Scientist: The target is a predicted nucleic-acid-binding protein containing a PIN domain, from Caenispirillum bisanense.

Target sequence: MLSADTNVLLRYVLKDDEAQFDVVKPLLEGDEPFFISNIVFCELVWTLRRAYKIPKRDVAAVVRTLVGMDSTRCDDDAVGVALAFMDAGGDFADAMVAVEAGRAGAACLYTFDRGFARRADPAVCRVELLEA

Starting nanobody, numbered sequentially like the target: QVQLQESGGGLVQAGGSLRLSCAASGTTIKNLPLGWYRQAPGKEREFVATIVPRFPPNYADSVKGRFTISRDNAKNTVYLQMNSLKPEDTAVYYCAVIRVGDGSGGDYEIYWGQGTQVTVSS

Predicted structure:
């Protein structure tokens, strides 16, 4: 099983370097399973949003394309929760934080982010707003 | 050694139009993510528009419907067409090439031009 860092995935997604794209394409579209970690997805989403100013809807479509490839392997449940959270106006990485906290058996996840506390799905993890 | 040279700024009345140009040298812009940013006096540099390969252009909410980013690969040049200009659009405008994944551990760099002044009088 193969894997790669975020920059390798960026070359594939953007095609901003033709020579590097030609190297990466057979790795992602080949016969060998290709693992994409939750951390790499979070970094990829953040980079596309912050550095490249791509809207949430288009970034979510990139994630869906990568997950939908025959060769890719990922934490399907976590990515599904994160995509649903983005569709509701939330942040992809916040959903991943909530998934990890829920899996660890946390009774509560505390945040200063009012939007996160309001949007979070209690079935994933109970999220509470801290106020100073 | 990417070099970016903006032109086309100036003084214009509110409601008027300007077209900014950014000529690139030291690289071909054909596949590169490109953008326009602006900085008003005493404010931080802010996003205006991007054009990224394989994606539709994206714009700041404040300029949507009035500004259009484009590129001409044959001239190695990126443009910003600015229509229906407002006094709030007064700023120095910078073109940018956005580069991520240069081997620096996941950081990105923005290569900036020198800037061109746009002044919109009321």
């Amino acid at each position: 099983m193969l894997s790669a860092d975020t920059n390798v995935l960026l070359r594939y997604v953007l095609k901003d370097d033709e020579a590097q794209f030609d190297v990466v394409k057979p790795l992602l579209e080949g016969d060998e399973p290709f693992f994409i970690s939750n951390i790499v997805f979070c970094e990829l989403v953040w980079t596309l949003r912050r550095a490249y100013k791509i809207p949430k809807r288009d970034v979510a479509a990139v994630v869906r394309t990568l997950v939908g490839m025959d060769s890719t392997r990922c934490d399907d449940d976590a990515v599904g929760v994160a995509l649903a959270f983005m569709d509701a106006g939330g942040d992809f990485a916040d959903a991943m934080v909530a998934v990890e906290a829920g899996r660890a058996g946390a009774a509560c996840l505390y945040t200063f982010d009012r939007g996160f506390a309001r949007r979070a799905d209690p079935a994933v993890c109970r999220v509470e707003l801290l106020e100073a | 050694q990417v070099q970016l040279q903006e032109s086309g700024g100036g003084l214009v009345q509110a409601g008027g139009s300007l077209r900014l140009s950014c000529a690139a040298s030291g690289t071909t812009i054909k596949n590169l993510p490109l953008g326009w940013y602006r900085q008003a006096p005493g404010k931080e540099r802010e996003f205006v528009a991007t054009i990224v390969p394989r994606f539709p252009p994206n714009y700041a909410d404040s300029v949507k419907g009035r500004f259009t980013i484009s590129r001409d690969n044959a001239k190695n040049t990126v443009y910003l067409q600015m229509n229906s200009l407002k006094p709030e659009d007064t700023a120095v405008y910078y073109c940018a090439v956005i580069r991520v994944g240069d081997g620096s551990g996941g950081d990105y760099e923005i290569y900036w031009g020198q800037g061109t002044q746009v002044t919109v009088s009321s």

Colleague: All structures and outcomes here are computed predictions, with no experimental confirmation.

Scientist: What happens with N31K and L32A in CDR1?

Colleague: This mutant is predicted to be severely damaging. Binder Asn31 lies against target Asp16 and Glu18, hydrogen bonding to the latter, while binder Leu32 only grazes Asp16. Lysine might seem suited to those acids, yet the mutant has no reliable placement, and either edit could be responsible.

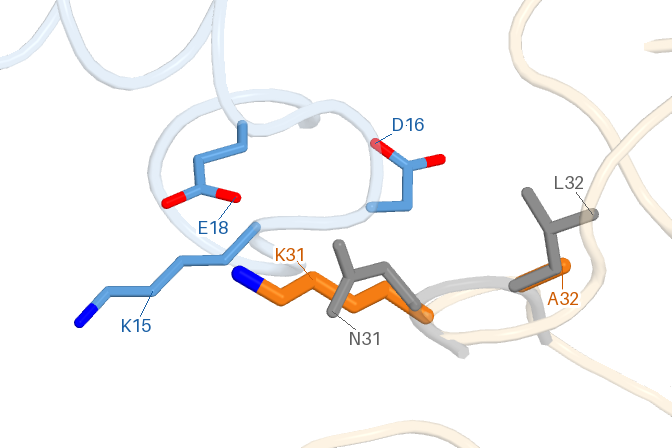
N31K and L32A near target Lys15, Asp16 and Glu18, with old side chains gray, new ones orange and target residues blue. Dashes in these pictures mark polar contacts in a single prediction; the text goes by what most predictions agree on, which may be fewer bonds.

Scientist: And N58L in CDR2?

Colleague: That edit alone is predicted to be highly damaging. Binder Asn58 hydrogen bonds to the backbone of target Lys53 and rests on target Pro55. Leucine is similar in size but its side chain cannot make that bond, which probably explains why no dependable complex emerges.

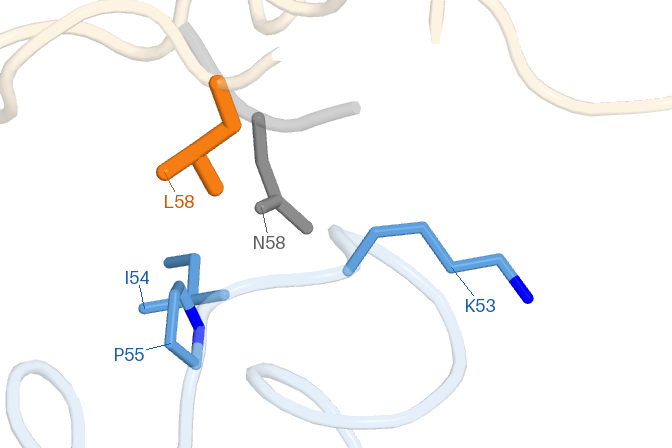
N58L beside target Lys53, Ile54 and Pro55.

Scientist: How about P33F in CDR1 with V100W in CDR3?

Colleague: The pair is predicted to be very damaging. Binder Pro33 sits against target Asp16 and Tyr52, and binder Val100 against target Leu10, Thr47 and Tyr52. The binding mode becomes uncertain, perhaps because one or both aromatics crowd the space around Tyr52.

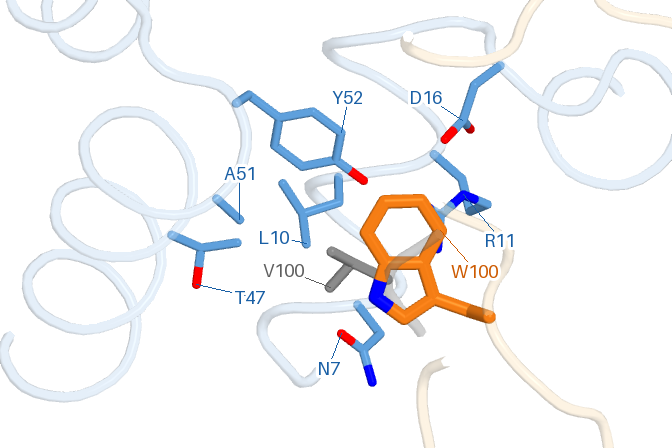
V100W, with the mutant laid onto the earlier pose, among target Leu10, Arg11, Thr47 and Tyr52.

Scientist: What do P53R and R54G do in CDR2?

Colleague: They are predicted to be advantageous, and this mutant becomes the running best. Binder Pro53 only brushed target Leu14, while binder Arg54 lay along target Lys15 and hydrogen bonded to the backbone of target Tyr12 and Val13. Neither replacement holds a steady contact.

Elsewhere, binder Leu32 settles on target Asp16 and binder Val100 on target Arg11, while binder Pro33, Val52 and Phe55 lose target Asp16, Tyr52 and Leu14, respectively. A more flexible loop may let the nanobody reseat, but the contacts don't clearly explain the gain.

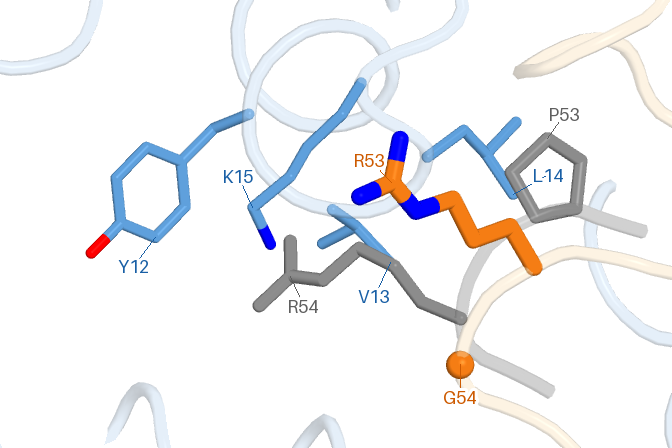
P53R and R54G near target Tyr12, Val13, Leu14 and Lys15.

Scientist: On that new background, what about F55Y in CDR2 and G101S in CDR3?

Colleague: Together they are predicted to be strongly damaging, leaving no trustworthy complex. Binder Phe55 occupies a largely hydrophobic patch of target Val13, Ile54, Asp58 and Val62, and the backbone of binder Gly101 hydrogen bonds to target Asn7 and Arg11. An added hydroxyl could disturb the first site, or an added side chain the second.

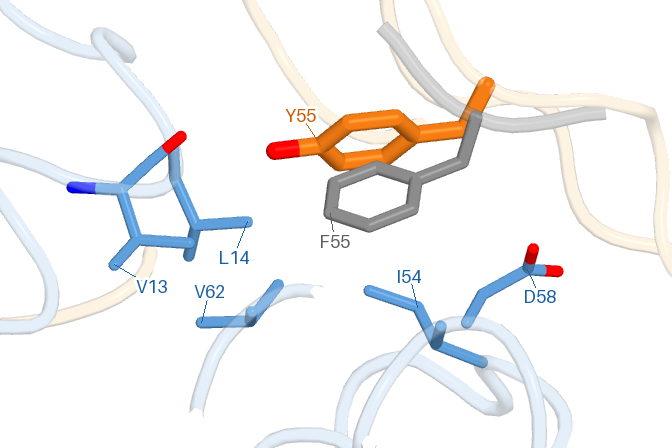
F55Y, with the mutant laid onto the earlier pose, near target Val13, Ile54, Asp58 and Val62.

Scientist: Suppose we combine N58Y with R99W in CDR3?

Colleague: That is predicted to be damaging. Binder Tyr58 contacts target Ile54, Pro55 and Asp58 and hydrogen bonds to the last, but gives up asparagine's bond to the target Lys53 backbone. Binder Arg99 skimmed target Asp16 and Tyr52, whereas tryptophan has no stable partner.

Binder Val52 and Ile98 gain target Tyr52 and Ala51, while binder Leu32 and Thr50 lose target Asp16 and Lys53. The new contacts may not repay the lost backbone bond, though R99W could also contribute.

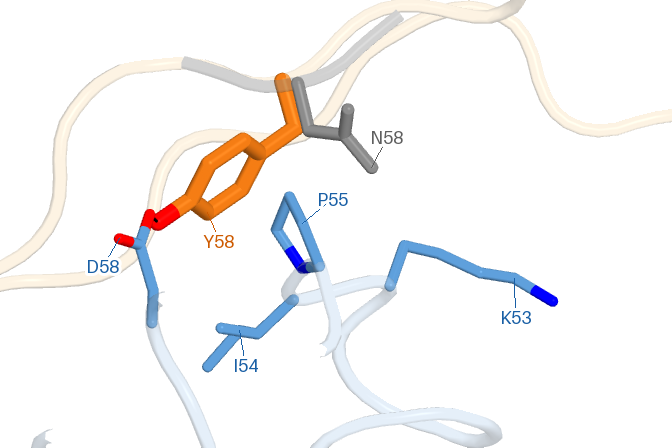
N58Y beside target Lys53, Ile54, Pro55 and Asp58.

Scientist: What about T50H in CDR2 with R99Y?

Colleague: The predicted effect is severely damaging. Binder Thr50 tucks against target Lys53, while binder Arg99 is only marginally involved. With no credible placement for the mutant, I can only suspect that histidine is too bulky beside that lysine.

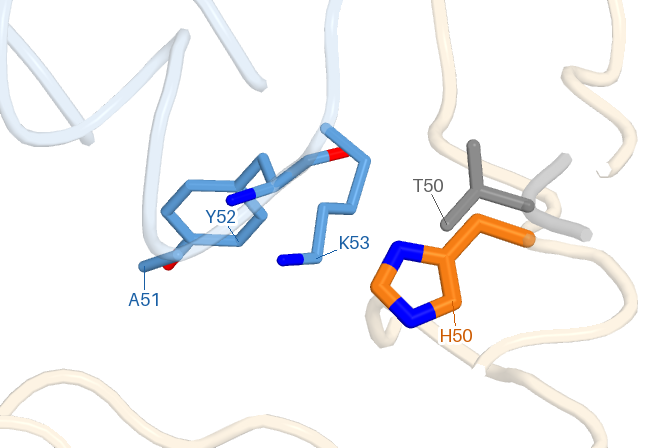
T50H near target Ala51, Tyr52 and Lys53.

Scientist: And P33F paired with G105R in CDR3?

Colleague: This too is predicted to be very damaging, with no well-defined complex. Binder Pro33 rests on target Tyr52, and binder Gly105 lightly touches target Thr6, Asn7 and Glu43. Both replacements add considerable bulk. P33F has appeared in two poor mutants, but never alone, so its share is unknown.

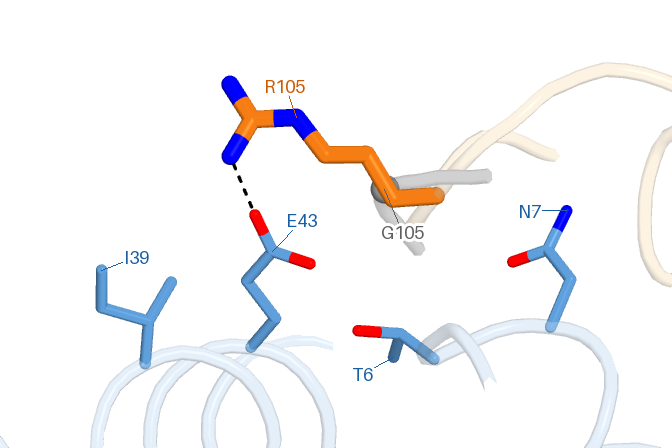
G105R near target Thr6, Asn7, Ile39 and Glu43.

Scientist: How do two aspartates fare, T50D and G103D?

Colleague: They are predicted to be heavily damaging. Although aspartate could pair with target Lys53, binder Asp50 only grazes it and target Tyr52, losing threonine's packing. In CDR3, binder Gly103 had a backbone hydrogen bond to target Asn7, and aspartate makes no lasting contact there. Binder Val52 gains target Tyr52, apparently too little to compensate.

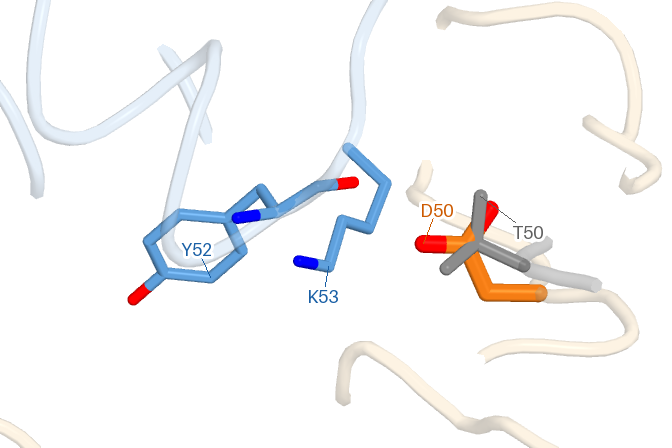
T50D beside target Tyr52 and Lys53.

Scientist: What does T28S do in CDR1?

Colleague: It is predicted to be tolerated, with essentially no change, and is not carried forward. Neither threonine nor serine steadily touches the target. Binder Leu32 loses target Asp16 and binder Gly103 loses its bond to target Asn7, suggesting that neither contact is essential.

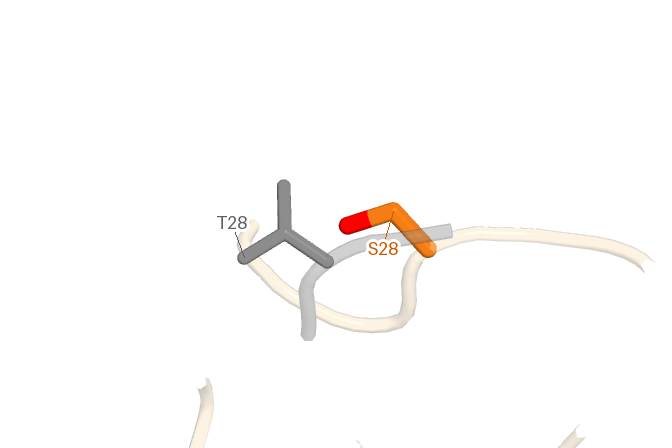
T28S, with no target residue close enough to be drawn.

Scientist: And I98V in CDR3?

Colleague: That edit is predicted to be damaging. Valine still meets target Tyr52, as isoleucine did, and binder Leu32 loses target Asp16. The contacts explain little, but the shorter side chain may fill the space beside the ring less well.

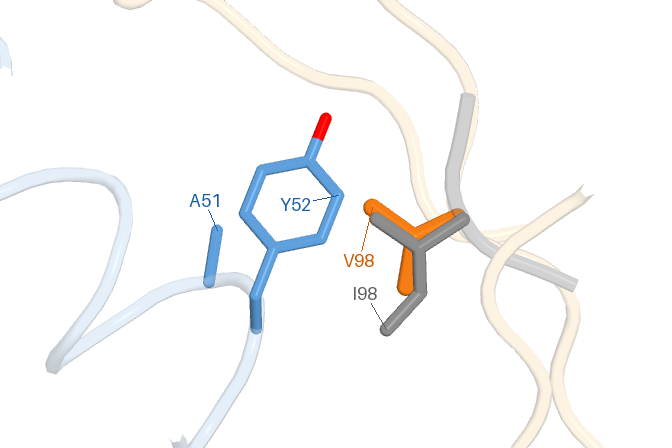
I98V beside target Ala51 and Tyr52.

Scientist: What comes of G105P?

Colleague: The prediction is that it is damaging. Proline packs against target Glu43 and Trp46, where glycine made only glancing contacts, but binder Gly103 loses its bond to target Asn7. Since that loss was harmless with T28S, the larger problem may be proline restricting the loop's backbone.

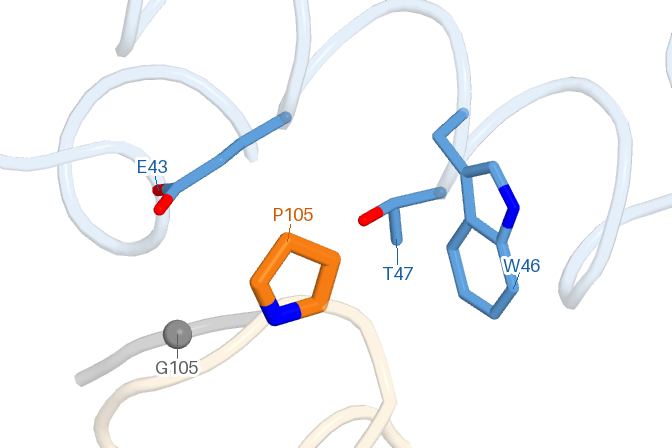
G105P near target Glu43, Trp46 and Thr47, with the old binder laid onto the new pose.

Scientist: How about F55L with S104R in CDR3?

Colleague: This mutant is predicted to be highly damaging and has no reliable placement. Leucine may underfill the hydrophobic patch that holds binder Phe55. Binder Ser104 lies against target Asp5 and makes backbone-to-backbone hydrogen bonds with target Thr6 and Asn7, a close approach that arginine could upset. The two effects can't be separated.

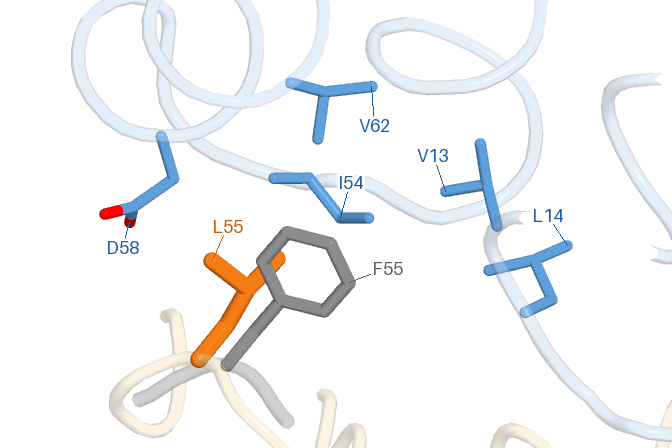
F55L, with the mutant laid onto the earlier pose, near target Val13, Ile54, Asp58 and Val62.

Scientist: And V100M with Y108F, both in CDR3?

Colleague: They are predicted to be damaging. Binder Val100 nestles among target Asn7, Leu10, Arg11 and Asp16, with backbone hydrogen bonds to Arg11, Asp16 and target Tyr52. Methionine keeps only the packing on Asn7 and Leu10. Binder Phe108 retains tyrosine's contact with target Ala51 and adds target Trp46, while binder Leu32 and Gly103 lose target Asp16 and Asn7. My inference is that a longer side chain at 100 displaces the bonded backbone, though Y108F may contribute.

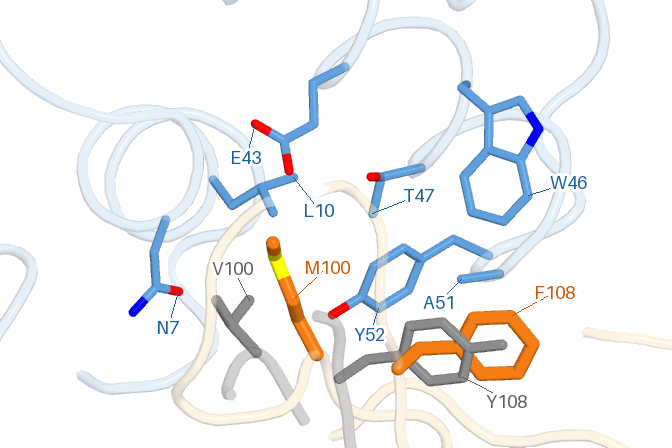
V100M and Y108F near target Asn7, Leu10, Trp46, Ala51 and Tyr52.

Scientist: What does F55Y do by itself?

Colleague: Even alone it is predicted to be severely damaging, with no dependable complex, so the earlier mutant didn't need G101S to fare badly. The patch around target Val13, Ile54 and Val62 seems to lack room or a suitable partner for the hydroxyl, despite target Asp58 nearby.

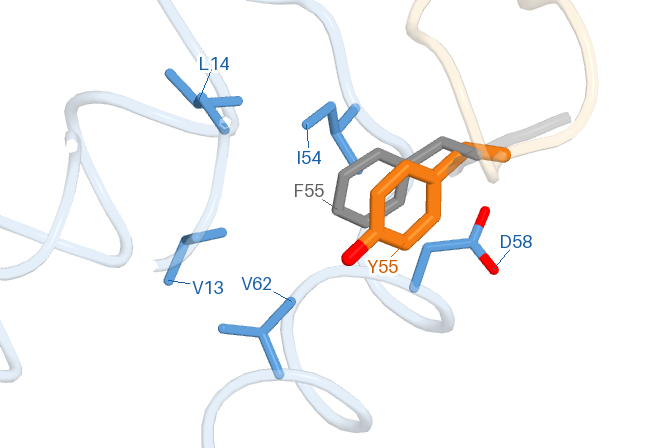
F55Y alone, laid onto the earlier pose, near target Val13, Leu14, Ile54, Asp58 and Val62.

Scientist: And P33G?

Colleague: This edit is predicted to be advantageous and joins the running best. Glycine only brushes target Tyr52, where proline packed against it. However, binder Val52 now reaches that tyrosine and binder Tyr108 gains target Trp46, while binder Leu32 loses target Asp16. Removing the ring may let neighbouring loops settle closer, which would also fit the poor results with phenylalanine here.

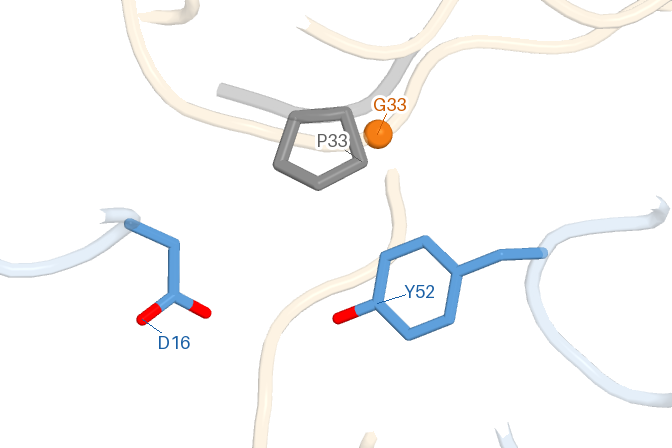
P33G near target Asp16 and Tyr52.

Scientist: From there, what about V52W and N58I in CDR2?

Colleague: The combination is predicted to be strongly damaging, and its binding mode is unresolved. Tryptophan may overfill the spot where binder Val52 meets target Tyr52. Isoleucine, like leucine, cannot reproduce the side-chain bond from binder Asn58 to the target Lys53 backbone. Either could suffice.

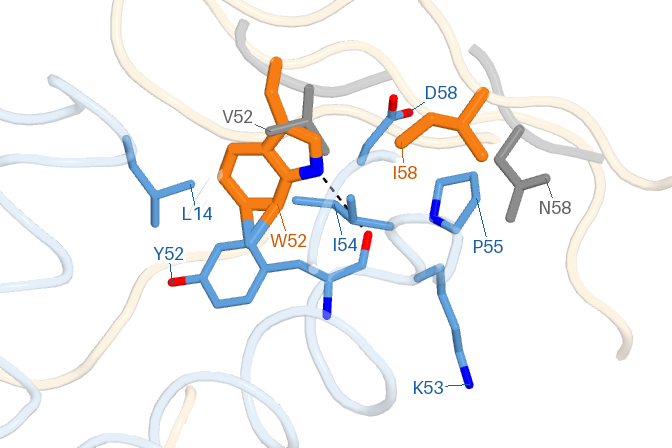
V52W and N58I near target Tyr52, Lys53, Ile54 and Pro55.

Scientist: What happens with G105N and I110E in CDR3?

Colleague: They are predicted to be advantageous, giving a new running best. Binder Gly105 only skimmed target Thr6, Asn7 and Glu43, whereas binder Asn105 forms a backbone hydrogen bond to Asn7. Asparagine can adopt turn conformations that glycine favors and proline cannot, which may suit this loop. Neither residue at binder position 110 steadily contacts the target, but I110E could act indirectly, so the credit stays with the pair.

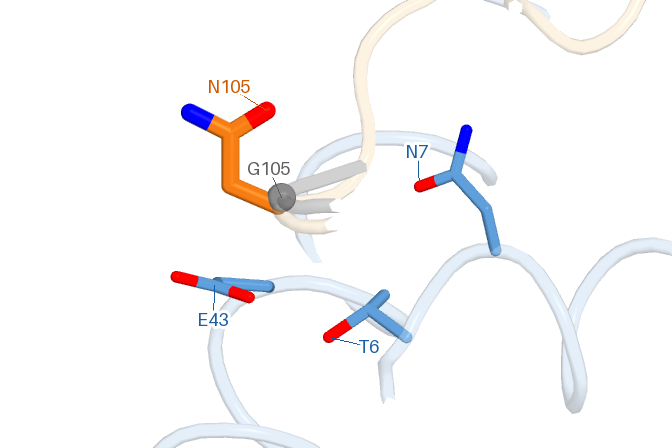
G105N near target Thr6, Asn7 and Glu43.

Scientist: Which design is best overall?

Colleague: That last mutant, which carries P33G, P53R, R54G, G105N and I110E. It is predicted to be far better than the start, with a confidently modelled interface.

Its sequence is: QVQLQESGGGLVQAGGSLRLSCAASGTTIKNLGLGWYRQAPGKEREFVATIVRGFPPNYADSVKGRFTISRDNAKNTVYLQMNSLKPEDTAVYYCAVIRVGDGSNGDYEEYWGQGTQVTVSS

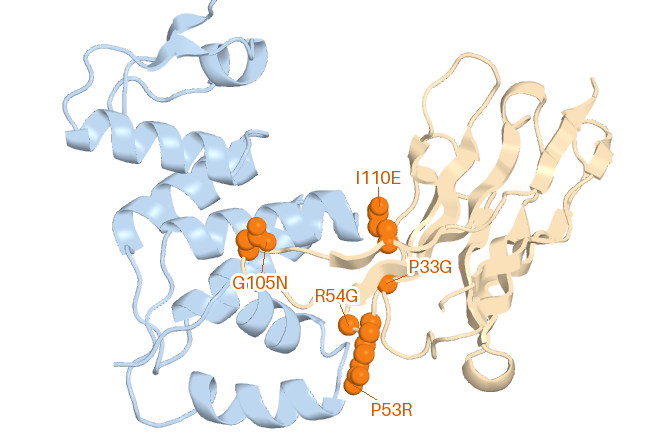
The final complex, with the target pale blue, the binder pale orange and side chains that differ from the start as orange spheres.

Scientist: So what does this target want from a binder?

Colleague: The predictions favor a CDR3 that lays its backbone along the target. In the final model, binder residues 100, 101 and 104 to 107 make backbone hydrogen bonds, chiefly around target Asn7 and Arg11, and binder Asp102 forms a salt bridge with Arg11. Compact valine suits position 100, and asparagine fits at 105.

Around target Ala51 and Tyr52, they favor binder Ile98, Val52 and Tyr108, with glycine leaving room at 33. Target Lys53 is held by binder Thr50 and framework Tyr37 and Phe47, with binder Asn58 bonding to its backbone. Binder position 55 calls for phenylalanine against target Ile54 and Val62. Binder Arg53, next to Gly54, ends up bonding to the target Lys15 backbone and forming a salt bridge with target Glu18.

The clearest things to avoid are binder edits that put tyrosine at 55, leucine at 58, valine at 98 or proline at 105. Large replacements at 33, 50, 52, 100 and 104 also look unfavorable, though that evidence comes only from paired edits.